Designing a nanobody against tail completion protein gp17 of Bacillus phage SPP1

The binder covers a loop, a neighboring strand and part of a helix on gp17, a surface where hydrophobic side chains lie among lysines. All structures and binding effects here are computed predictions and should not be taken as experimental results.

Target sequence: MTWKLASRALQKATVENLESYQPLMEMVNQVTESPGKDDPYPYVVIGDQSSTPFETKSSFGENITMDFHVWGGTTRAEAQDISSRVLEALTYKPLMFEGFTFVAKKLVLAQVITDTDGVTKHGIIKVRFTINNN

Starting nanobody: QLQLVESGGGLVQPGGSLRLSCEASGFTISTNPSGWYRQAPGKQRELVAFIPTSGSTDYADSVKGRFTISRDNAKNTVYLQMNSLRPEDTAIYYCAAILFEGDWWIDYWGKGTPVTVSS

A model of the two together, with the target as the first chain:
């Protein structure tokens, strides 16, 4: 069994899909791992990942759950719209990245909450990616 | 059962044309994102053209103006019209679709049809 770390490649592929999806990028100022203190809302933050291995008769792979955070939007509706565009950007075509083959994507969680300031909307999207190592 | 079956590949001279077909069975092509990828020997599989659920059709820069993707919903088929073919278009061409079932977006691939562009 040969183990490969897919998480970095997956992160690059998801960032590329998010940044190339104009319906999302028309609504947000950036997609980032690390927003600056005063970066303007709205933006999308690539959050934590977790990975578990799996095997099939012919291959080895990983199930990786990634978090995507939508910060900003003046209303719940706007935050929900941005969250929908994030999900579309991740699912509208096969994701391609070196050394791995996608099999499936699953929405694990989508919600919009109001931040502790009582005003800022915060979308949380968790997606599970099933990745096969040919 | 779900299938994507490609046809129309072959040997063609530079400057020639081919039309690839991908017939879907077990699901409806018109309601699912679908398109074409290709893989040359020793290279990664790459996008050629893809019709998403919403928004504009994606074309790779290298094929814009030469290739056209289309669908015939009555025949449940997606096509790739390839004009002005070049040796660098030589690859196995794969049909792909994304199906949403049971809370999953599942990548579905055909077996591929080879295209060789050479004199």
């Amino acid at each position: 069994m040969t183990w490969k770390l897919a998480s970095r490649a997956l992160q690059k592929a998801t960032v590329e899909n998010l940044e190339s999806y104009q319906p999302l990028m028309e609504m947000v100022n950036q997609v980032t791992e690390s927003p600056g203190k005063d970066d303007p809302y709205p933006y999308v933050v690539i959050g934590d990942q977790s990975s578990t291995p799996f095997e099939t008769k012919s291959s080895f792979g990983e199930n990786i759950t990634m978090d995507f955070h939508v910060w900003g939007g003046t209303t719940r509706a706007e935050a929900q719209d941005i969250s929908s565009r994030v999900l579309e950007a991740l699912t509208y075509k096969p994701l391609m990245f070196e050394g791995f083959t996608f099999v499936a994507k699953k929405l694990v969680l989508a919600q919009v909450i109001t931040d502790t300031d009582g005003v800022t909307k915060h979308g949380i999207i968790k997606v599970r990616f099933t990745i096969n190592n040919n | 059962q779900l299938q994507l079956v490609e046809s129309g590949g072959g040997l063609v001279q530079p400057g020639g044309s081919l039309r690839l077909s991908c017939e879907a069975s077990g699901f409806t092509i018109s309601t699912n994102p679908s398109g074409w990828y290709r893989q040359a020997p020793g290279k990664q599989r790459e996008l050629v053209a893809f019709i998403p659920t919403s928004g504009s059709t994606d074309y790779a820069d290298s094929v814009k103006g030469r290739f056209t993707i289309s669908r015939d919903n009555a025949k449940n088929t997606v096509y790739l019209q390839m004009n002005s073919l070049r040796p660098e278009d030589t690859a196995i061409y794969y049909c792909a679709a994304i199906l949403f079932e049971g809370d999953w977006w599942i990548d579905y691939w055909g077996k591929g049809t080879p295209v060789t562009v050479s004199s």

Residues are numbered sequentially along each chain, without an antibody scheme. At the start, binder Y37, R45, F50, I98 and W109 cover target loop residues K93, P94 and M96, and binder D58 forms a salt bridge with target K93. In the binder's CDR3, W104 lies along the target strand, while W105 and D107 pair backbone to backbone with target K105 and V103.

How does S54->T + D103->G affect affinity for the target? No discernible effect is predicted. In CDR2, T54 gains a hydrogen bond to target Y21, while CDR3 position 103 only grazes the target strand with either residue. The starting design stays.

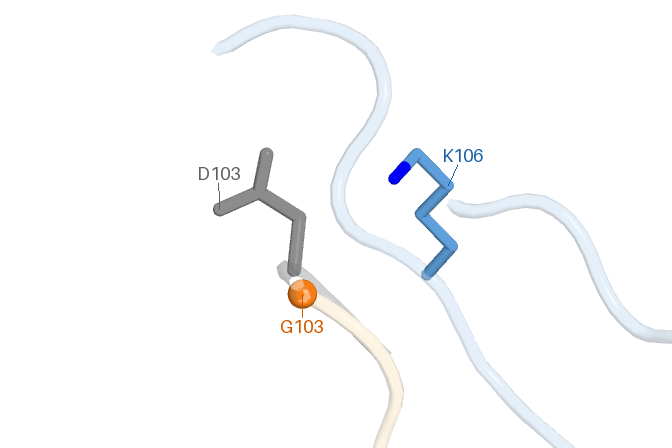
Binder edit D103->G is shown near target K106, with the old side chain gray, the new one orange and the target blue. Here and below, any dashes link polar atoms that lie close in one sampled model; the text goes by what most predictions agree on, which may be fewer bonds.

Can T31->S + D103->G be regarded as beneficial? No, it is predicted to be inconsequential. CDR1 position 31 has no lasting contact before or after, and 103 remains marginal. New hydrogen bonds elsewhere, including binder D58 to target Y92, bring no evident gain.

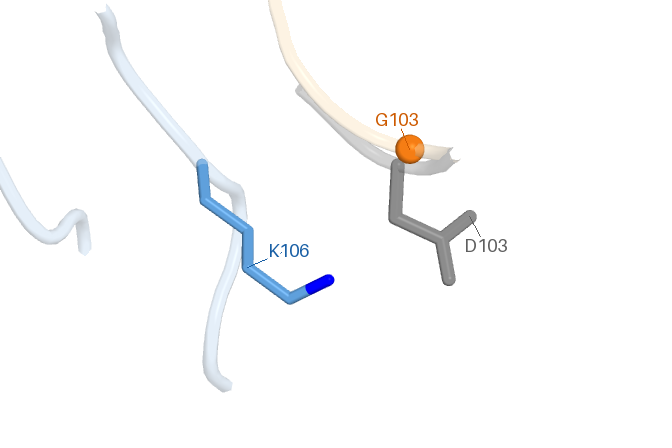
D103->G is shown with target K106.

Is D103->I + W105->M + I106->Y harmful or helpful? Harmful, by prediction. Within CDR3, I103 settles against target K106 and Y106 against target A104. M105 keeps the backbone hydrogen bond but loses tryptophan's reach to target L87 and L107. Lost hydrophobic contact may contribute, but no edit is isolated, and all three are dropped.

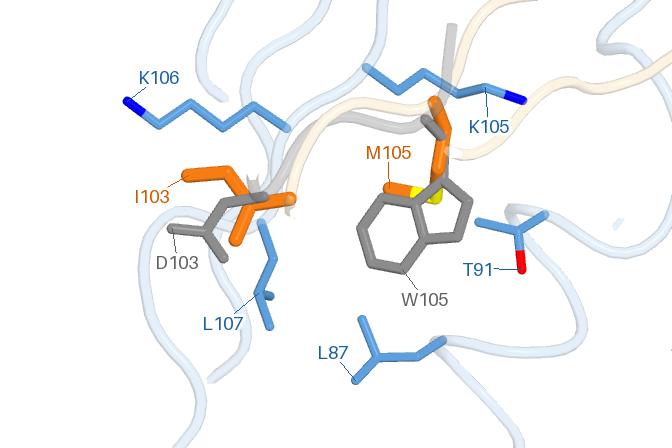
W105->M + D103->I is shown with target L87, T91 and K105 to L107.

What does D58->F + W105->S do to affinity? Predicted affinity hardly moves. In CDR2, F58 trades the salt bridge with target K93 for packing against target Y92. The small S105 loses target L87 and L107, but keeps the backbone pairing and adds a hydrogen bond to target K105. Gains and losses may cancel, and neither edit is kept.

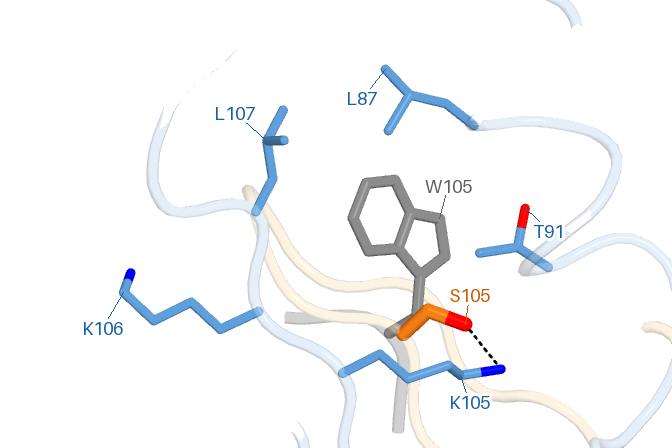
W105->S is shown with target L87, T91 and K105 to L107.

Does I98->D + D103->W benefit engagement of the target? No, it is probably detrimental in the model. Binder D98 forms a salt bridge with target K105 but leaves target K93, and binder F50 and D107 lose their packing on target P94. W103 gains packing and a backbone hydrogen bond with target L107. A charge beside the nonpolar proline may cost more than these additions repay.

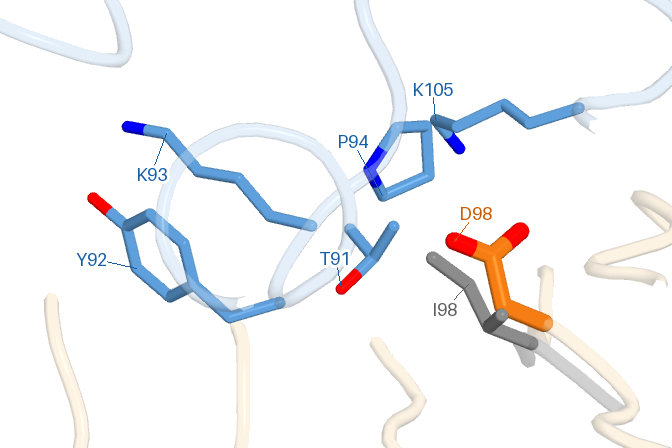
I98->D is shown with target T91 to P94 and K105.

Is F50->K + I98->W + W104->Y harmful or helpful? Very harmful, the prediction suggests. Binder F50 and I98 originally share target K93 and P94, and W104 covers the strand. The edited binder cannot be placed reliably, so its contacts are unknown. Added charge and bulk plausibly disrupt the fit against the loop.

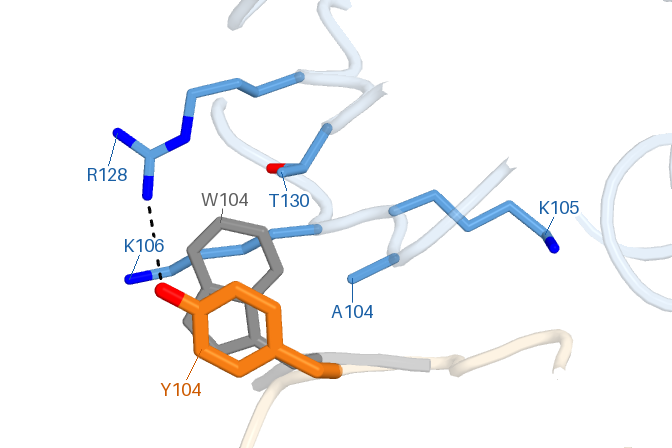
W104->Y is shown with target A104 to K106, R128 and T130.

How does affinity respond to P52->L + D103->G? It is expected to stay about level. In CDR2, leucine packs against target Y21 and Y92, where proline only brushes Y92, and position 103 stays peripheral. The extra contact brings no clear advantage, so the start remains the best design so far.

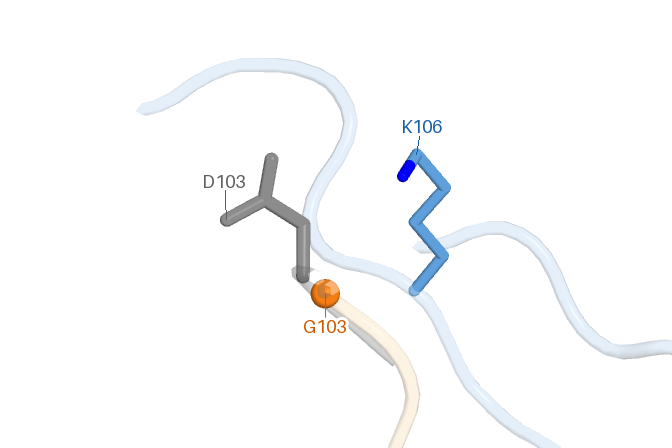
D103->G is shown beside target K106.

Can I98->Y + W104->D be considered beneficial? No, it is predicted to be severely detrimental. The original residues rest on the target's loop and strand, whereas the variant has no dependable placement. Both trials with an aromatic residue at binder 98 fare badly, which suggests limited room, although both also replace W104.

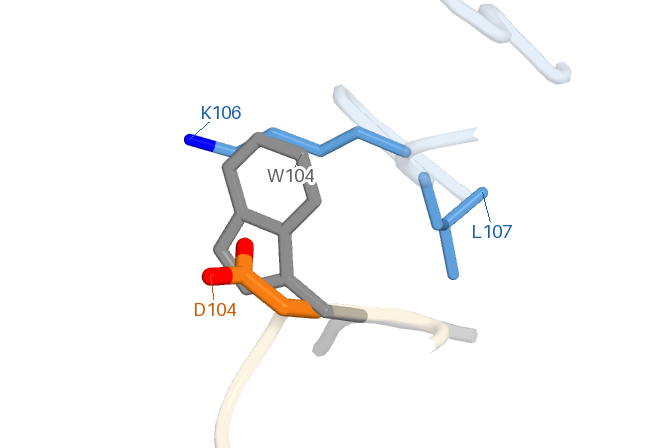
W104->D is shown with target K106 and L107, the old binder overlaid on the new pose.

Is D58->I + I98->V harmful or helpful? Helpful, according to the model. Binder I58 gives up the salt bridge with target K93 to lie against target Y92, while the smaller V98 still touches target K93 and P94. Covering a tyrosine ring may be worth more than a surface salt bridge, or valine may fit more easily. Both edits are carried forward in the best design so far.

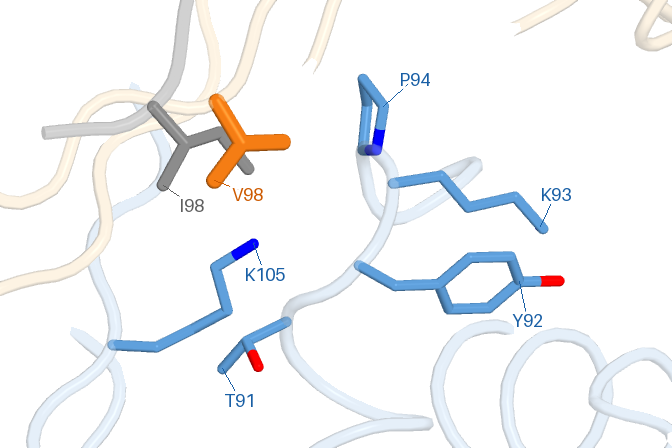
I98->V is shown with target T91 to P94 and K105.

What effect does W104->E + I106->Y have on affinity? None is discernible in the prediction. Binder E104 retains only target K106 from tryptophan's broad footprint, and position 106 shifts from target F102 to V103 and A104. Binder D107 loses hydrogen bonds, but added packing around target Y92 may compensate. The edits are not kept.

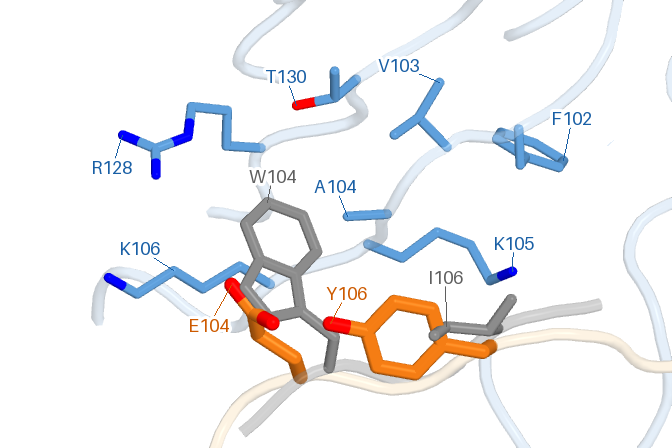
W104->E + I106->Y is shown with target F102 to K106, R128 and T130.

Is F100->L + D103->G beneficial for engaging the target? No, the computed effect is detrimental. Binder position 100 has no persistent contact with either residue, and 103 stays at the margin. Nearby, binder W104 loses target R128 and T130, and binder I106 loses target F102, so a shift in CDR3 may be responsible. The pair is dropped.

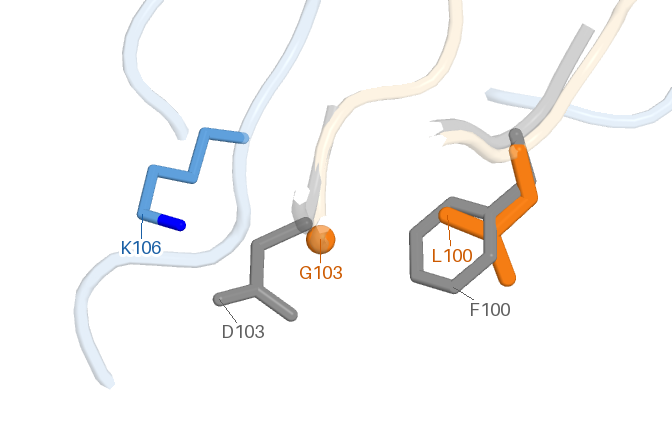
D103->G + F100->L is shown with target K106.

Does D103->E + W105->F harm or help? Neither, by prediction. The longer E103 reaches target K106 to form a salt bridge. F105 loses target L87 but preserves packing on target T91 and K105, along with the backbone pairing. The best design so far is unchanged.

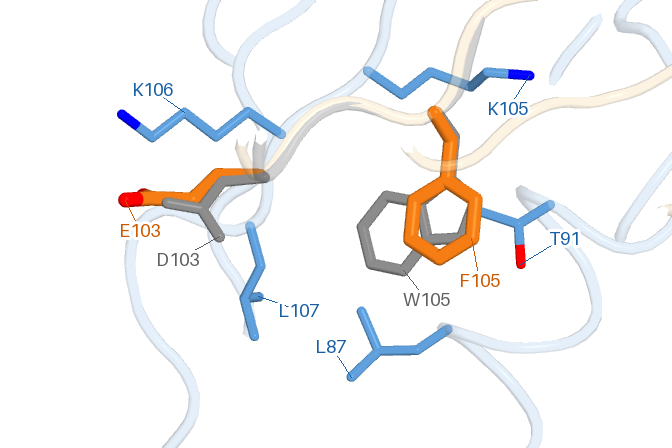
W105->F + D103->E is shown with target L87, T91 and K105 to L107.

How does W105->N + I106->Y affect affinity? Modelled affinity is much the same, and the edits are set aside. N105 loses target L87 and adds a hydrogen bond to target K105, while position 106 moves from target F102 to A104. The backbone pairing at binder 105 survives again, which may explain why quite different side chains are tolerated.

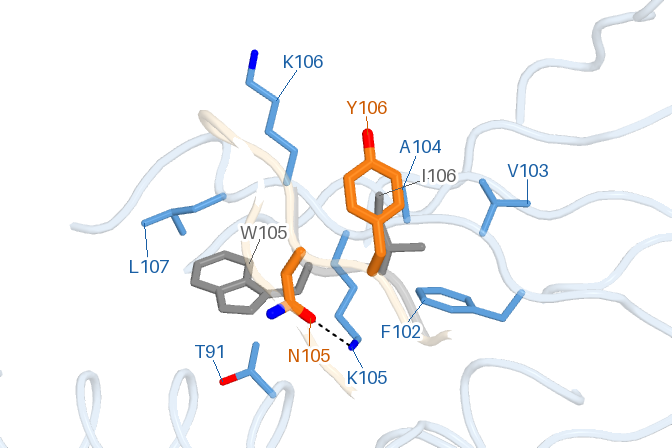
W105->N + I106->Y is shown with target T91 and F102 to L107.

Can E101->R + D103->G be regarded as beneficial? Yes, a slight benefit is predicted. CDR3 position 101 makes no stable contact, and 103 skims target K105 and K106 as before. The edits remove two negative charges, add a positive one and may loosen the backbone, but the contacts do not explain the gain. Both join the best design so far.

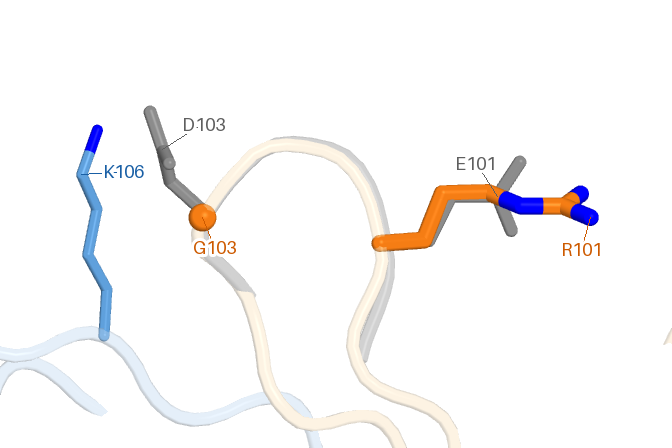
D103->G + E101->R is shown with target K106.

Is T28->S + T53->S + T57->I harmful or helpful? Neither, the model suggests. None of these CDR1 and CDR2 threonines holds the target, and of their replacements only S53 grazes it, at Y92. Binder S54 gains a hydrogen bond to target Y21, while binder W104 loses target T130. Nothing is carried forward.

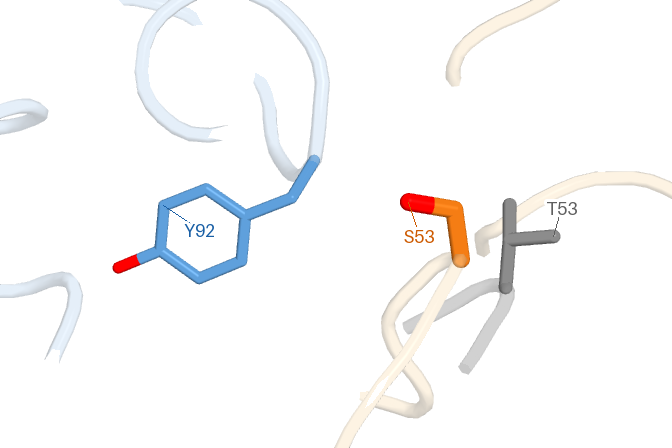
T53->S is shown with target Y92.

What does P33->S + T57->I do to affinity? No clear change is predicted. In CDR1, serine turns proline's faint contact with target Y92 into a hydrogen bond to its backbone, while binder 57 remains uninvolved. The new bond may merely replace one to water, and the pair is not kept.

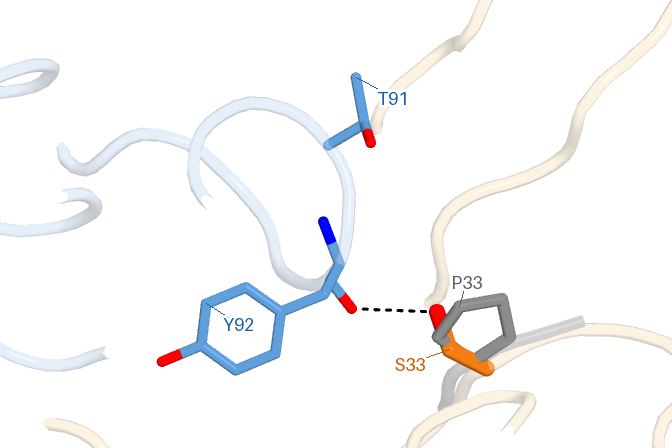
P33->S is shown with target T91 and Y92.

Does S56->R + L99->V + F100->L benefit engagement of the target? Yes, slightly, in the prediction. These CDR2 and CDR3 positions lack lasting target contacts before and after, so the interface offers no direct explanation. F100->L also appears in an earlier losing pair, so its effect may depend on its neighbors or be offset here. All three edits enter the best design so far.

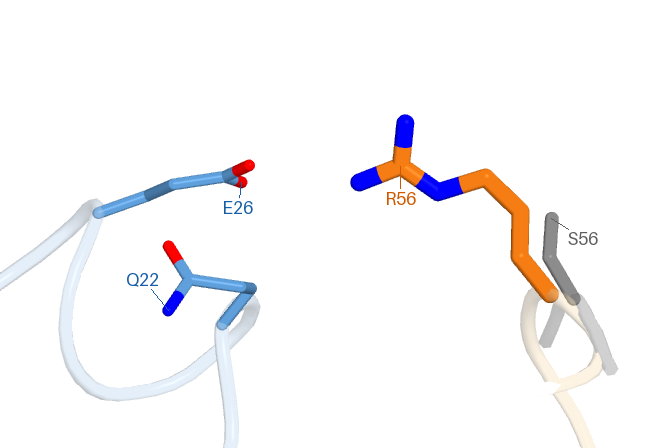
S56->R is shown with target Q22 and E26.

Is R56->T + T57->I + I58->E harmful or helpful? Harmful, as modelled. Binder 56 and 57 stay out of regular contact, while E58 abandons target Y92 for a salt bridge with target K93. Binder P33, R45 and L47 also lose packing on the target loop. This supports a preference for a nonpolar residue at 58 without isolating it, and the edits are dropped.

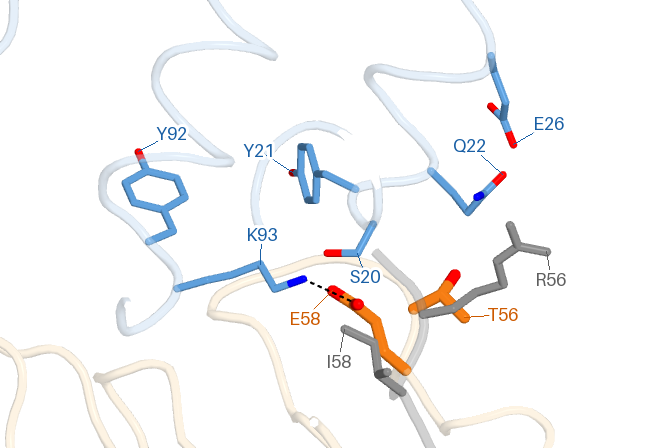
I58->E + R56->T is shown with target S20 to Q22, E26, Y92 and K93.

The best design overall carries S56->R + D58->I + I98->V + L99->V + F100->L + E101->R + D103->G. It is predicted to bind far better than the start, and its interface is modelled with confidence.

Final nanobody: QLQLVESGGGLVQPGGSLRLSCEASGFTISTNPSGWYRQAPGKQRELVAFIPTSGRTIYADSVKGRFTISRDNAKNTVYLQMNSLRPEDTAIYYCAAVVLRGGWWIDYWGKGTPVTVSS

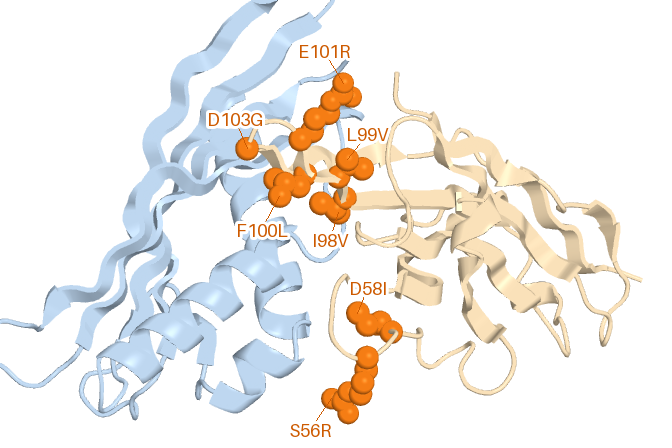
The final complex is shown with the target pale blue, the binder pale orange and side chains that differ from the start as orange spheres.

Against this target, the predictions favor a largely nonpolar cover for the loop. Binder P33, P52 and I58 surround target Y92, binder L47, F50 and V98 cover target K93 and P94 between them, and framework Y37, R45 and W109 meet target M96. The clearest gain pairs a hydrophobic residue at binder 58 with a small aliphatic one at 98.

Along the strand, the favored design pairs the backbones of binder 105 and 107 with target K105 and V103, and binder D107 offers its charge to target K105. Tryptophans at binder 104 and 105 give broad coverage, although variants with glutamate at 104, or serine, phenylalanine or asparagine at 105, hold level.

Since every trial combines edits, the cautions are inferences. The predictions argue against aromatic bulk and probably negative charge at binder 98, an acid at 58, and possibly large hydrophobic residues at 103. They give little reward for extra hydrogen bonds or salt bridges at the rim, especially when these replace packing on the target loop.